# Redesigning a nanobody against a PNPLA domain-containing protein from *Nocardia*

Target, PNPLA domain-containing protein from *Nocardia*: MVNDGRAVVLGPGGVVGTAWLLGVAEGLRRNGIELADADLLVGTSAGAIVGALLADGRDLAAHAEPPTAAGPAPQVDPVVTAQVLELLSGPDAATAWPRVAELALSASTGPERLRVEGLKAMVGEGDWPHPQLLIPTVDIHSGAPKVWRGTEGVPVHLVITASTAMPGMAAPVTIDGRRYVDGALRNGSNADLAEGMSTLVLIEPLAHLFATKMPSSVQRVARIVPDPVALDIFGPDLNDGSAWTAVFGTGLRQGKGAADEIRSIWA

Starting binder, a nanobody numbered sequentially along the chain: EVQLVESGGGVVQPGGSLRLSCVASRIKYIMYLAAWYRQTPGNQRDWLATITGTGAIVYADSVKGRFTVSRDNAKNTVYLQMNSLRPEDTALYYCRDVLRNYWGQGTLVTVSS

Folding the sequences together gives this model.
Amino acid sequence: MVNDGRAVVLGPGGVVGTAWLLGVAEGLRRNGIELADADLLVGTSAGAIVGALLADGRDLAAHAEPPTAAGPAPQVDPVVTAQVLELLSGPDAATAWPRVAELALSASTGPERLRVEGLKAMVGEGDWPHPQLLIPTVDIHSGAPKVWRGTEGVPVHLVITASTAMPGMAAPVTIDGRRYVDGALRNGSNADLAEGMSTLVLIEPLAHLFATKMPSSVQRVARIVPDPVALDIFGPDLNDGSAWTAVFGTGLRQGKGAADEIRSIWA
Amino acid sequence: EVQLVESGGGVVQPGGSLRLSCVASRIKYIMYLAAWYRQTPGNQRDWLATITGTGAIVYADSVKGRFTVSRDNAKNTVYLQMNSLRPEDTALYYCRDVLRNYWGQGTLVTVSS
């Protein structure tokens, strides 16, 4: 017998995916669907930001405008990202993590502390907002996944910063003497963490780039992905903050459009 | 399904130039990270260059100064301009959509006198 519980899984997406997820969640909220009513929220990368805001009962419409930048635009090293993804998709992925760590730590990216402050400003500082929230990360040195659930005594904004740290795009994040990176490197949107739930709402800003394996227990699923209009607005740079307001707006439209489908499985 | 198709390979004398193209088969397809590789028989594929969706580029040391990459997002195309070609540049050249992990079929470049 599977659990008759409800799960929400929020996938990775960069800056534009964060804005889109916020818009979708707000559009659903305006149409009577509160994603925070789920028994389980799994937030990966962009989804960790939005999952935490949902779990904390925050006003999502307050984020319709891009966050104010406190410092210079982040440096990125796309060669490192490509090399890491090549290593982790190859036949020796299980033994690649020492090399992945070397690449990620050598990358020319912005300072770790600046990103921590930026995420703190966006999601607030302090305690884990609710036990429903799971945030996946990966230990860069071992490749061992760490799924954070709030029992660890670590501020949520620090875990979110780690979950959003794709090698080559952001520095690995230090938590209690270990270095962590983006939870997408565990299992994409990490929908497997919804195993045991019967209902799943899966919202994936990067579904056009990555496939997702469904948990075997899920009997009812609604999947929201960017439609062609949203993809045009996303543009060629997932980290383009100038697109934020337009991306939020198209997310709002898609959330409204998905409300009836989700309602049909949400009871 | 999207296919990546490389073209522009051929036979050229040492010191010559070739321009390779990589075209994605689907309209409005964005390669957020596109890369060029080459492979000689019996060896692993060698990375040559990576270009982002906004046109930022990084080159391998072995080709820096001789090869340049560009893109035309309206045409879903990435280019590799190869100058001052040497016999050791003889290889099968591949483009890759890095995030989706799609590879083209390759185009053969032969540099011989």

Everything here, structures and binding outcomes alike, is computed; no measured affinities stand behind it.

## Trial 1: Y32→L

For binding to the target, Y32→L is predicted to be strongly detrimental. Y32 sits in CDR1 of the binder, where its ring lies against L209, P236 and L238 of the target and its side chain hydrogen-bonds to the backbone of G235. With leucine there, the model no longer settles on a trustworthy placement, so no new contacts can be read. Leucine is greasy enough for the nonpolar neighbors but has neither an aromatic ring nor a polar group, which probably accounts for the loss. The starting design remains the running best.

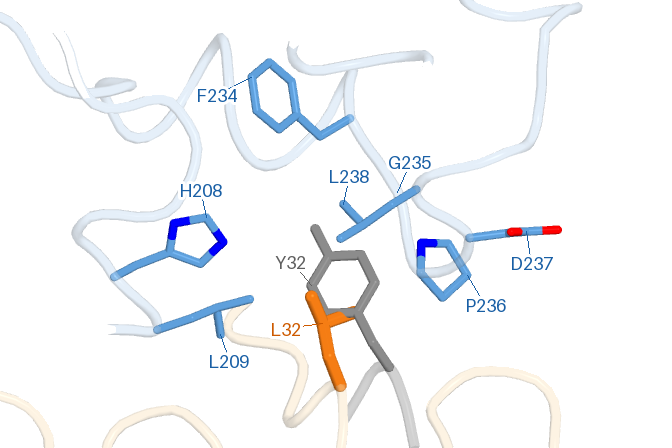
Y32→L in CDR1, with the old side chain in gray, the new one in orange and target residues including L209, G235, P236 and L238 in blue. Only one of the repeated predictions is pictured each time, with dashes for its possible hydrogen bonds; the description keeps to bonds found in a majority of the models.

## Trial 2: K28→T with N101→D

Entry for K28→T with N101→D; relative to the running best, predicted binding deteriorates. K28, in CDR1, forms a salt bridge with D232 of the target. N101, in CDR3, makes only marginal contact with the target's S89. Neither replacement can be placed reliably in the model. Threonine carries no charge, so it cannot replace the salt bridge, and that may contribute. Still, the two substitutions arrive together, and the trial cannot say how much each one costs. Neither is kept.

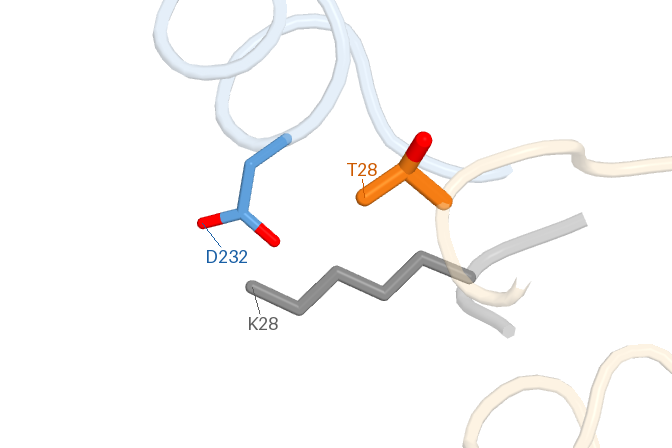
K28→T in CDR1, shown with D232 of the target.

## Trial 3: Y32→R

The Y32→R variant's predicted grip on the target is far looser than before. The starting tyrosine is again the reference, with its nonpolar contacts to L209, P236 and L238 and its hydrogen bond to the backbone of G235. Arginine is long and can hydrogen-bond, yet the model finds no dependable position for it. A likely reason is that a positive charge is a poor exchange for an aromatic ring among leucines and a proline. Tyrosine stays at position 32.

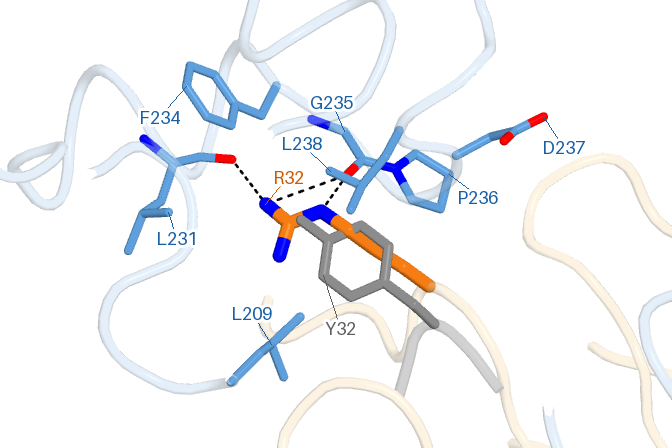
Y32→R in CDR1, with target residues including L209, G235, P236 and L238.

## Trial 4: K28→S with Y32→S

The predicted outcome of K28→S with Y32→S is a large loss of binding to the target. Two CDR1 side chains are cut down at once: the lysine paired with D232 of the target, and the tyrosine that reaches L209, G235, P236 and L238. The model gives no reliable placement for either serine. Serine keeps a hydroxyl but has no charge and no ring, so both the salt bridge and the broad nonpolar contact are probably forfeited. The shares of the two substitutions cannot be separated here, and the running best is unchanged.

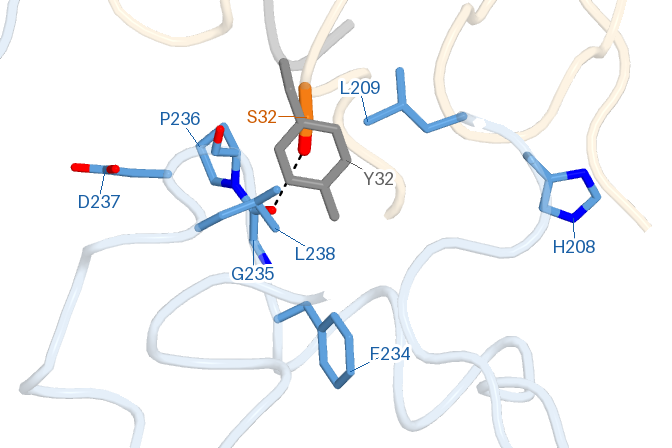
Y32→S in CDR1, with target residues including H208, L209, G235, P236 and L238.

## Trial 5: L33→Q

So here's the deal with the L33→Q variant: it is predicted to bind the target much worse. L33 is the CDR1 residue next to Y32, and it rests against P78 and T81 on a helix of the target. Once it becomes glutamine, the modelled interface is too uncertain to interpret. Glutamine is about as long as leucine but polar, so it likely gives up favorable nonpolar contact with P78 and the methyl group of T81. Leucine is retained.

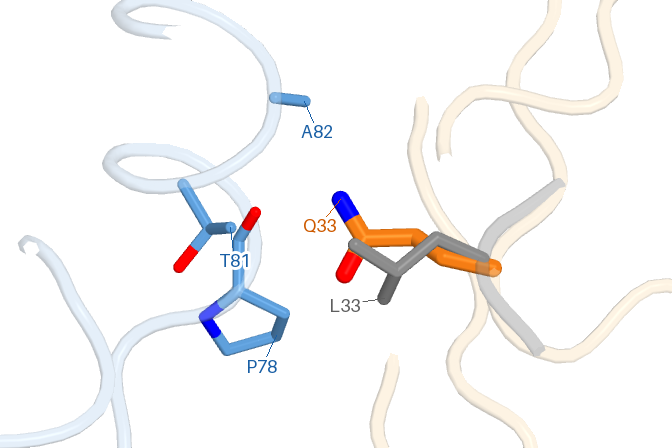
L33→Q in CDR1, the variant laid onto the earlier design's pose, with P78, T81 and A82 of the target.

## Trial 6: R96→P

For binding to the target, R96→P is predicted to be strongly detrimental. R96, in CDR3, lies along E86 on the target helix and forms a salt bridge with it. The proline variant has no pose that can be relied on. Proline is short and uncharged, so it probably leaves little to meet this stretch of helix, either by charge or by surface. The substitution is dropped and R96 remains.

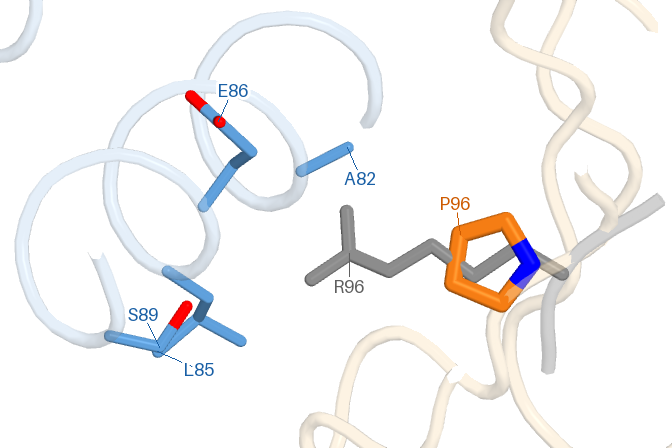
R96→P in CDR3, with A82, L85, E86 and S89 of the target.

## Trial 7: A56→T

Entry for A56→T; relative to the running best, predicted binding improves. Position 56 is in CDR2, and neither the original alanine nor the new threonine holds a lasting contact with the target. The contacts therefore do not explain the gain. Threonine is larger and more polar than alanine, but nothing in the modelled interface shows how that would help. The substitution is carried forward, and the design with T56 becomes the running best.

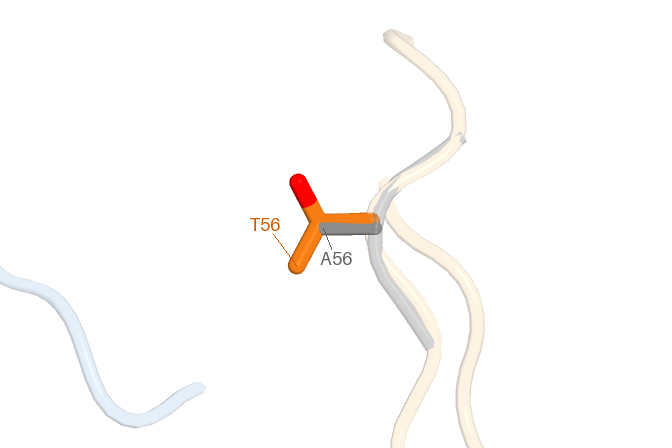
A56→T in CDR2, with no target residue close enough to be drawn.

## Trial 8: R96→W

The R96→W variant's predicted grip on the target is tighter than before. The arginine's salt bridge with E86 disappears, and the tryptophan instead lies across A82, L85 and E86 of the target helix. Nearby binder residues shift too: Y37 now also rests against E86, V98 reaches L85, and N101 loses a hydrogen bond to S89. The large aromatic side chain likely pays for the lost charge pairing by covering more nonpolar surface. W96 joins T56 in the new running best.

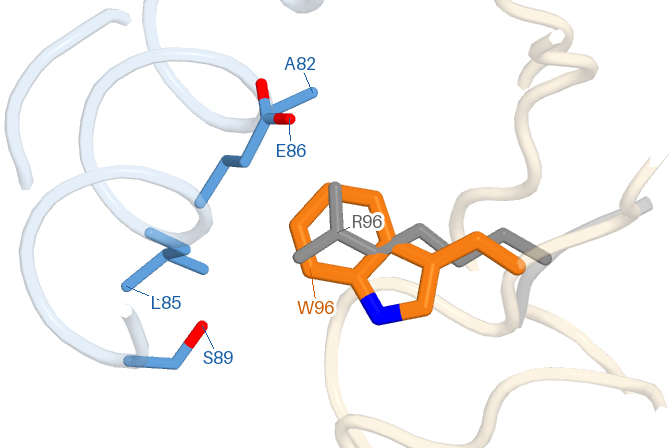
R96→W in CDR3, with A82, L85, E86 and S89 of the target.

## Trial 9: L33→Y

The predicted outcome of L33→Y is a large loss of binding to the target. In the running best, L33 touches T81 of the target; its earlier contact with P78 is no longer listed. Tyrosine keeps some nonpolar character but is bulkier and adds a hydroxyl, and the model cannot place it with confidence. Size may be the difficulty, though without a reliable pose that remains a guess. L33 stays.

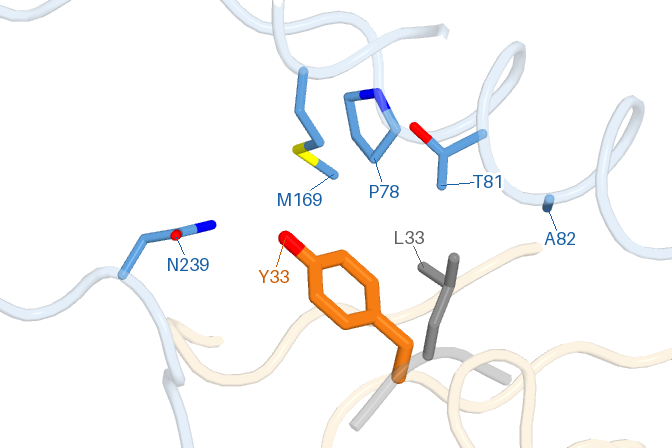
L33→Y in CDR1, with target residues including P78, T81, A82 and M169.

## Trial 10: Y32→L

So here's the deal with the Y32→L variant, now tested with T56 and W96 in place: it is predicted to bind the target much worse. In this background Y32 hydrogen-bonds to H208 of the target and lies against H208, L209, P236 and L238. The leucine again has no dependable placement. The same reading applies as on the starting design: leucine can supply nonpolar contact, but not the ring or the hydrogen bond. Tyrosine is kept.

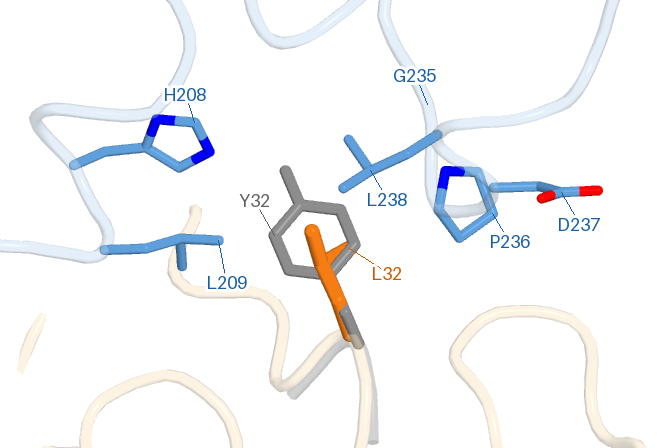
Y32→L in CDR1, with target residues including H208, L209, P236 and L238.

## Trial 11: R100→K

For binding to the target, R100→K is predicted to be strongly detrimental. R100, in CDR3, hydrogen-bonds through its side chain to the backbone of H208 and lies against L209. The modelled lysine keeps both interactions, and it keeps the positive charge as well. The listed contacts therefore do not account for so large a loss. The trial suggests that position 100 is sensitive to more than charge, without showing why. Arginine remains in the running best.

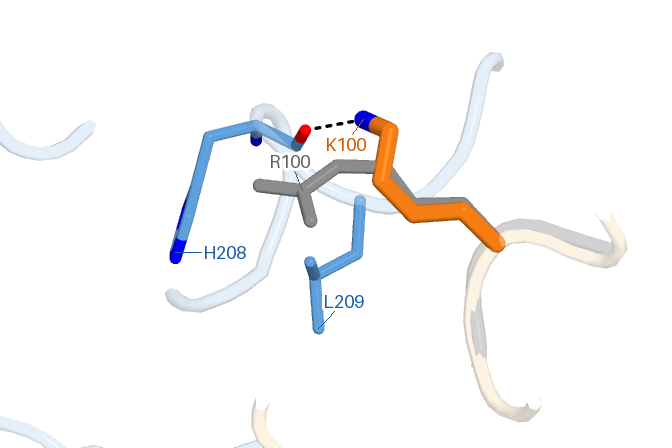
R100→K in CDR3, with H208 and L209 of the target.

## Trial 12: T54→N with L99→F

Entry for T54→N with L99→F; relative to the running best, predicted binding improves. In CDR2, T54 lies against D237 of the target; N54 keeps that contact and adds a hydrogen bond to the same residue. In CDR3, L99 touches L209, whereas F99 turns to T81, L85 and F210. An amide suited to hydrogen bonding and a larger aromatic side chain are both plausible contributors. Since the two are tested only as a pair, the gain cannot be assigned to either. Both are carried forward alongside T56 and W96.

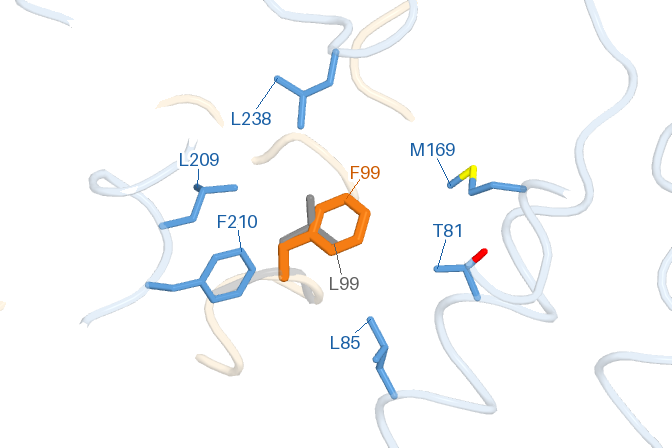
L99→F in CDR3, with target residues including T81, L85, L209 and F210.

## Trial 13: W96→R

The W96→R variant's predicted grip on the target is about the same as before. This restores the original arginine, now beside N54 and F99. Its side chain hydrogen-bonds to the backbone of A82 and lies against E86, while the tryptophan's contact with L85 goes. Around it, L33 regains P78 and N101 hydrogen-bonds to S89, but Y37 loses its hydrogen bond and its packing with E86, and V98 lets go of L85. These gains and losses may roughly cancel. The running best does not change, so W96 stays.

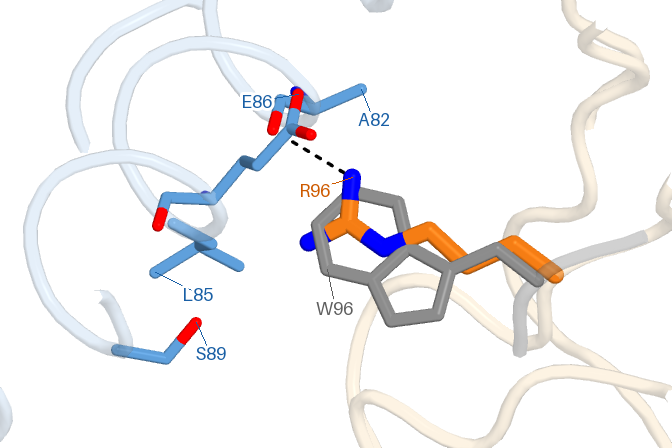
W96→R in CDR3, with A82, L85, E86 and S89 of the target.

## Trial 14: L33→Y

The predicted outcome of L33→Y, with N54 and F99 now present, is a large loss of binding to the target. This time the tyrosine can be placed: it touches P78 as well as T81, and N101 gains a hydrogen bond to S89. On contacts alone the variant looks no poorer than its parent, so they do not explain the result. The added bulk may carry a cost that the contacts do not reveal. Leucine is retained.

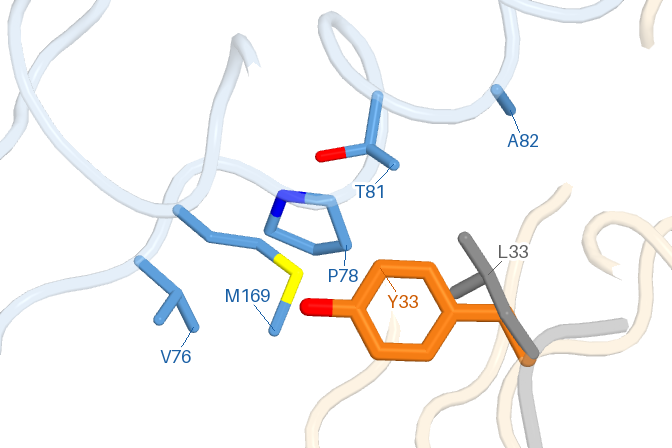
L33→Y in CDR1, with target residues including P78, T81, A82 and M169.

## Trial 15: L33→Y with I57→Q

So here's the deal with the L33→Y and I57→Q variant: it is predicted to bind the target much worse. Y33 reaches P78, T81 and M169 of the target, and the binder's F99 also gains contact with M169. Position 57, in CDR2, has no steady contact with the target as either isoleucine or glutamine. The extra contacts do not rescue the design. L33→Y alone already gives a large predicted loss in this same background, so the effect of I57→Q cannot be read separately. Neither substitution is kept.

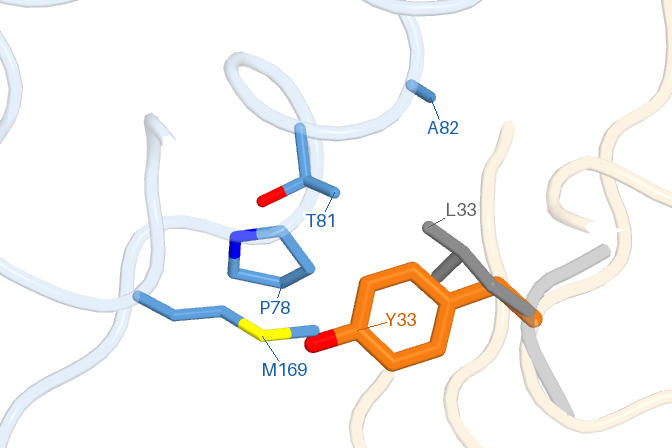
L33→Y in CDR1, from the variant that also carries I57→Q, with P78, T81, A82 and M169 of the target.

## Trial 16: Y32→R with T52→K

For binding to the target, Y32→R with T52→K is predicted to be strongly detrimental. Y32 contributes its hydrogen bond to H208 and its contacts with H208, L209, P236 and L238; T52, in CDR2, sits against P78. Neither replacement has a dependable pose. Both bring long, positively charged side chains to places where the existing contacts are largely nonpolar, which is probably unfavorable. Y32→R alone was also predicted to be much worse on the starting design, but the cost of T52→K is not isolated. Both substitutions are discarded.

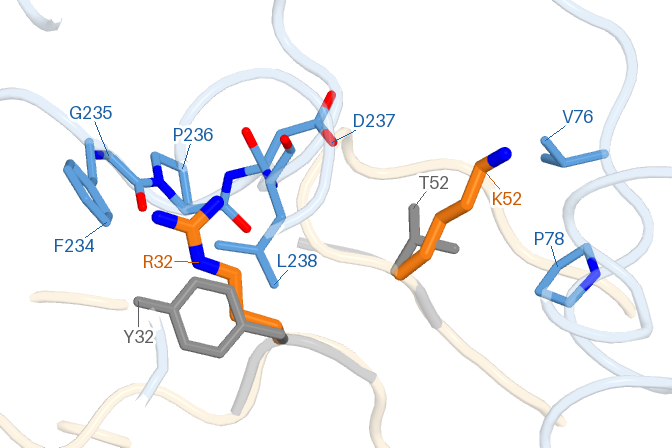
Y32→R and T52→K, the variant laid onto the earlier design's pose, with target residues including P78, G235, P236 and L238.

## The final design

The overall best is the design from trial 12, which carries T54→N, A56→T, R96→W and L99→F. Its binding is predicted to be far better than that of the starting nanobody, and its modelled interface is confident.

Final binder: EVQLVESGGGVVQPGGSLRLSCVASRIKYIMYLAAWYRQTPGNQRDWLATITGNGTIVYADSVKGRFTVSRDNAKNTVYLQMNSLRPEDTALYYCWDVFRNYWGQGTLVTVSS

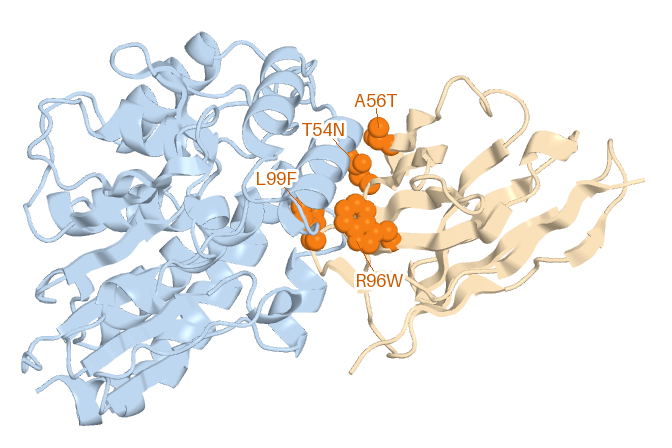
The whole final complex, with the target in pale blue, the binder in pale orange and the side chains that differ from the start as orange spheres.

## What this target wants from a binder

The predictions favor a binder that covers two neighboring surfaces: the helix carrying P78, T81, A82, L85 and E86, and the region formed by H208, L209, F210 and the loop from G235 to L238.

Position 32 calls for an aromatic side chain that can also hydrogen-bond. Tyrosine does both, while leucine, arginine and serine all accompany large predicted losses, serine only alongside a change at K28. Position 33 favors leucine, a mid-sized nonpolar residue facing T81. Polar glutamine and bulkier tyrosine both fare much worse, and tyrosine does so even when it makes more contacts.

Position 96 needs a substantial side chain against A82 and E86. Tryptophan beats arginine in the earlier background, but the two are about level once N54 and F99 are present, so neither charge nor aromaticity is strictly required. Proline is best avoided. Position 100 favors arginine specifically, since even lysine is predicted to be much worse, for reasons the contacts leave open.

Asparagine at 54, facing D237, and phenylalanine at 99, facing T81, L85 and F210, are favored as a pair; their separate merits are untested. Threonine at 56 is favored over alanine without any visible contact to explain it. Keeping K28 opposite D232 is prudent, because both designs that lose its charge do worse, though each changes a second residue too. For the same reason, the warning against lysine at 52, near P78, is only tentative.

The broader lesson is to match each side chain to its surroundings, and not to judge a substitution by its contacts alone: at positions 33 and 100, contacts are kept or even gained while predicted binding falls sharply.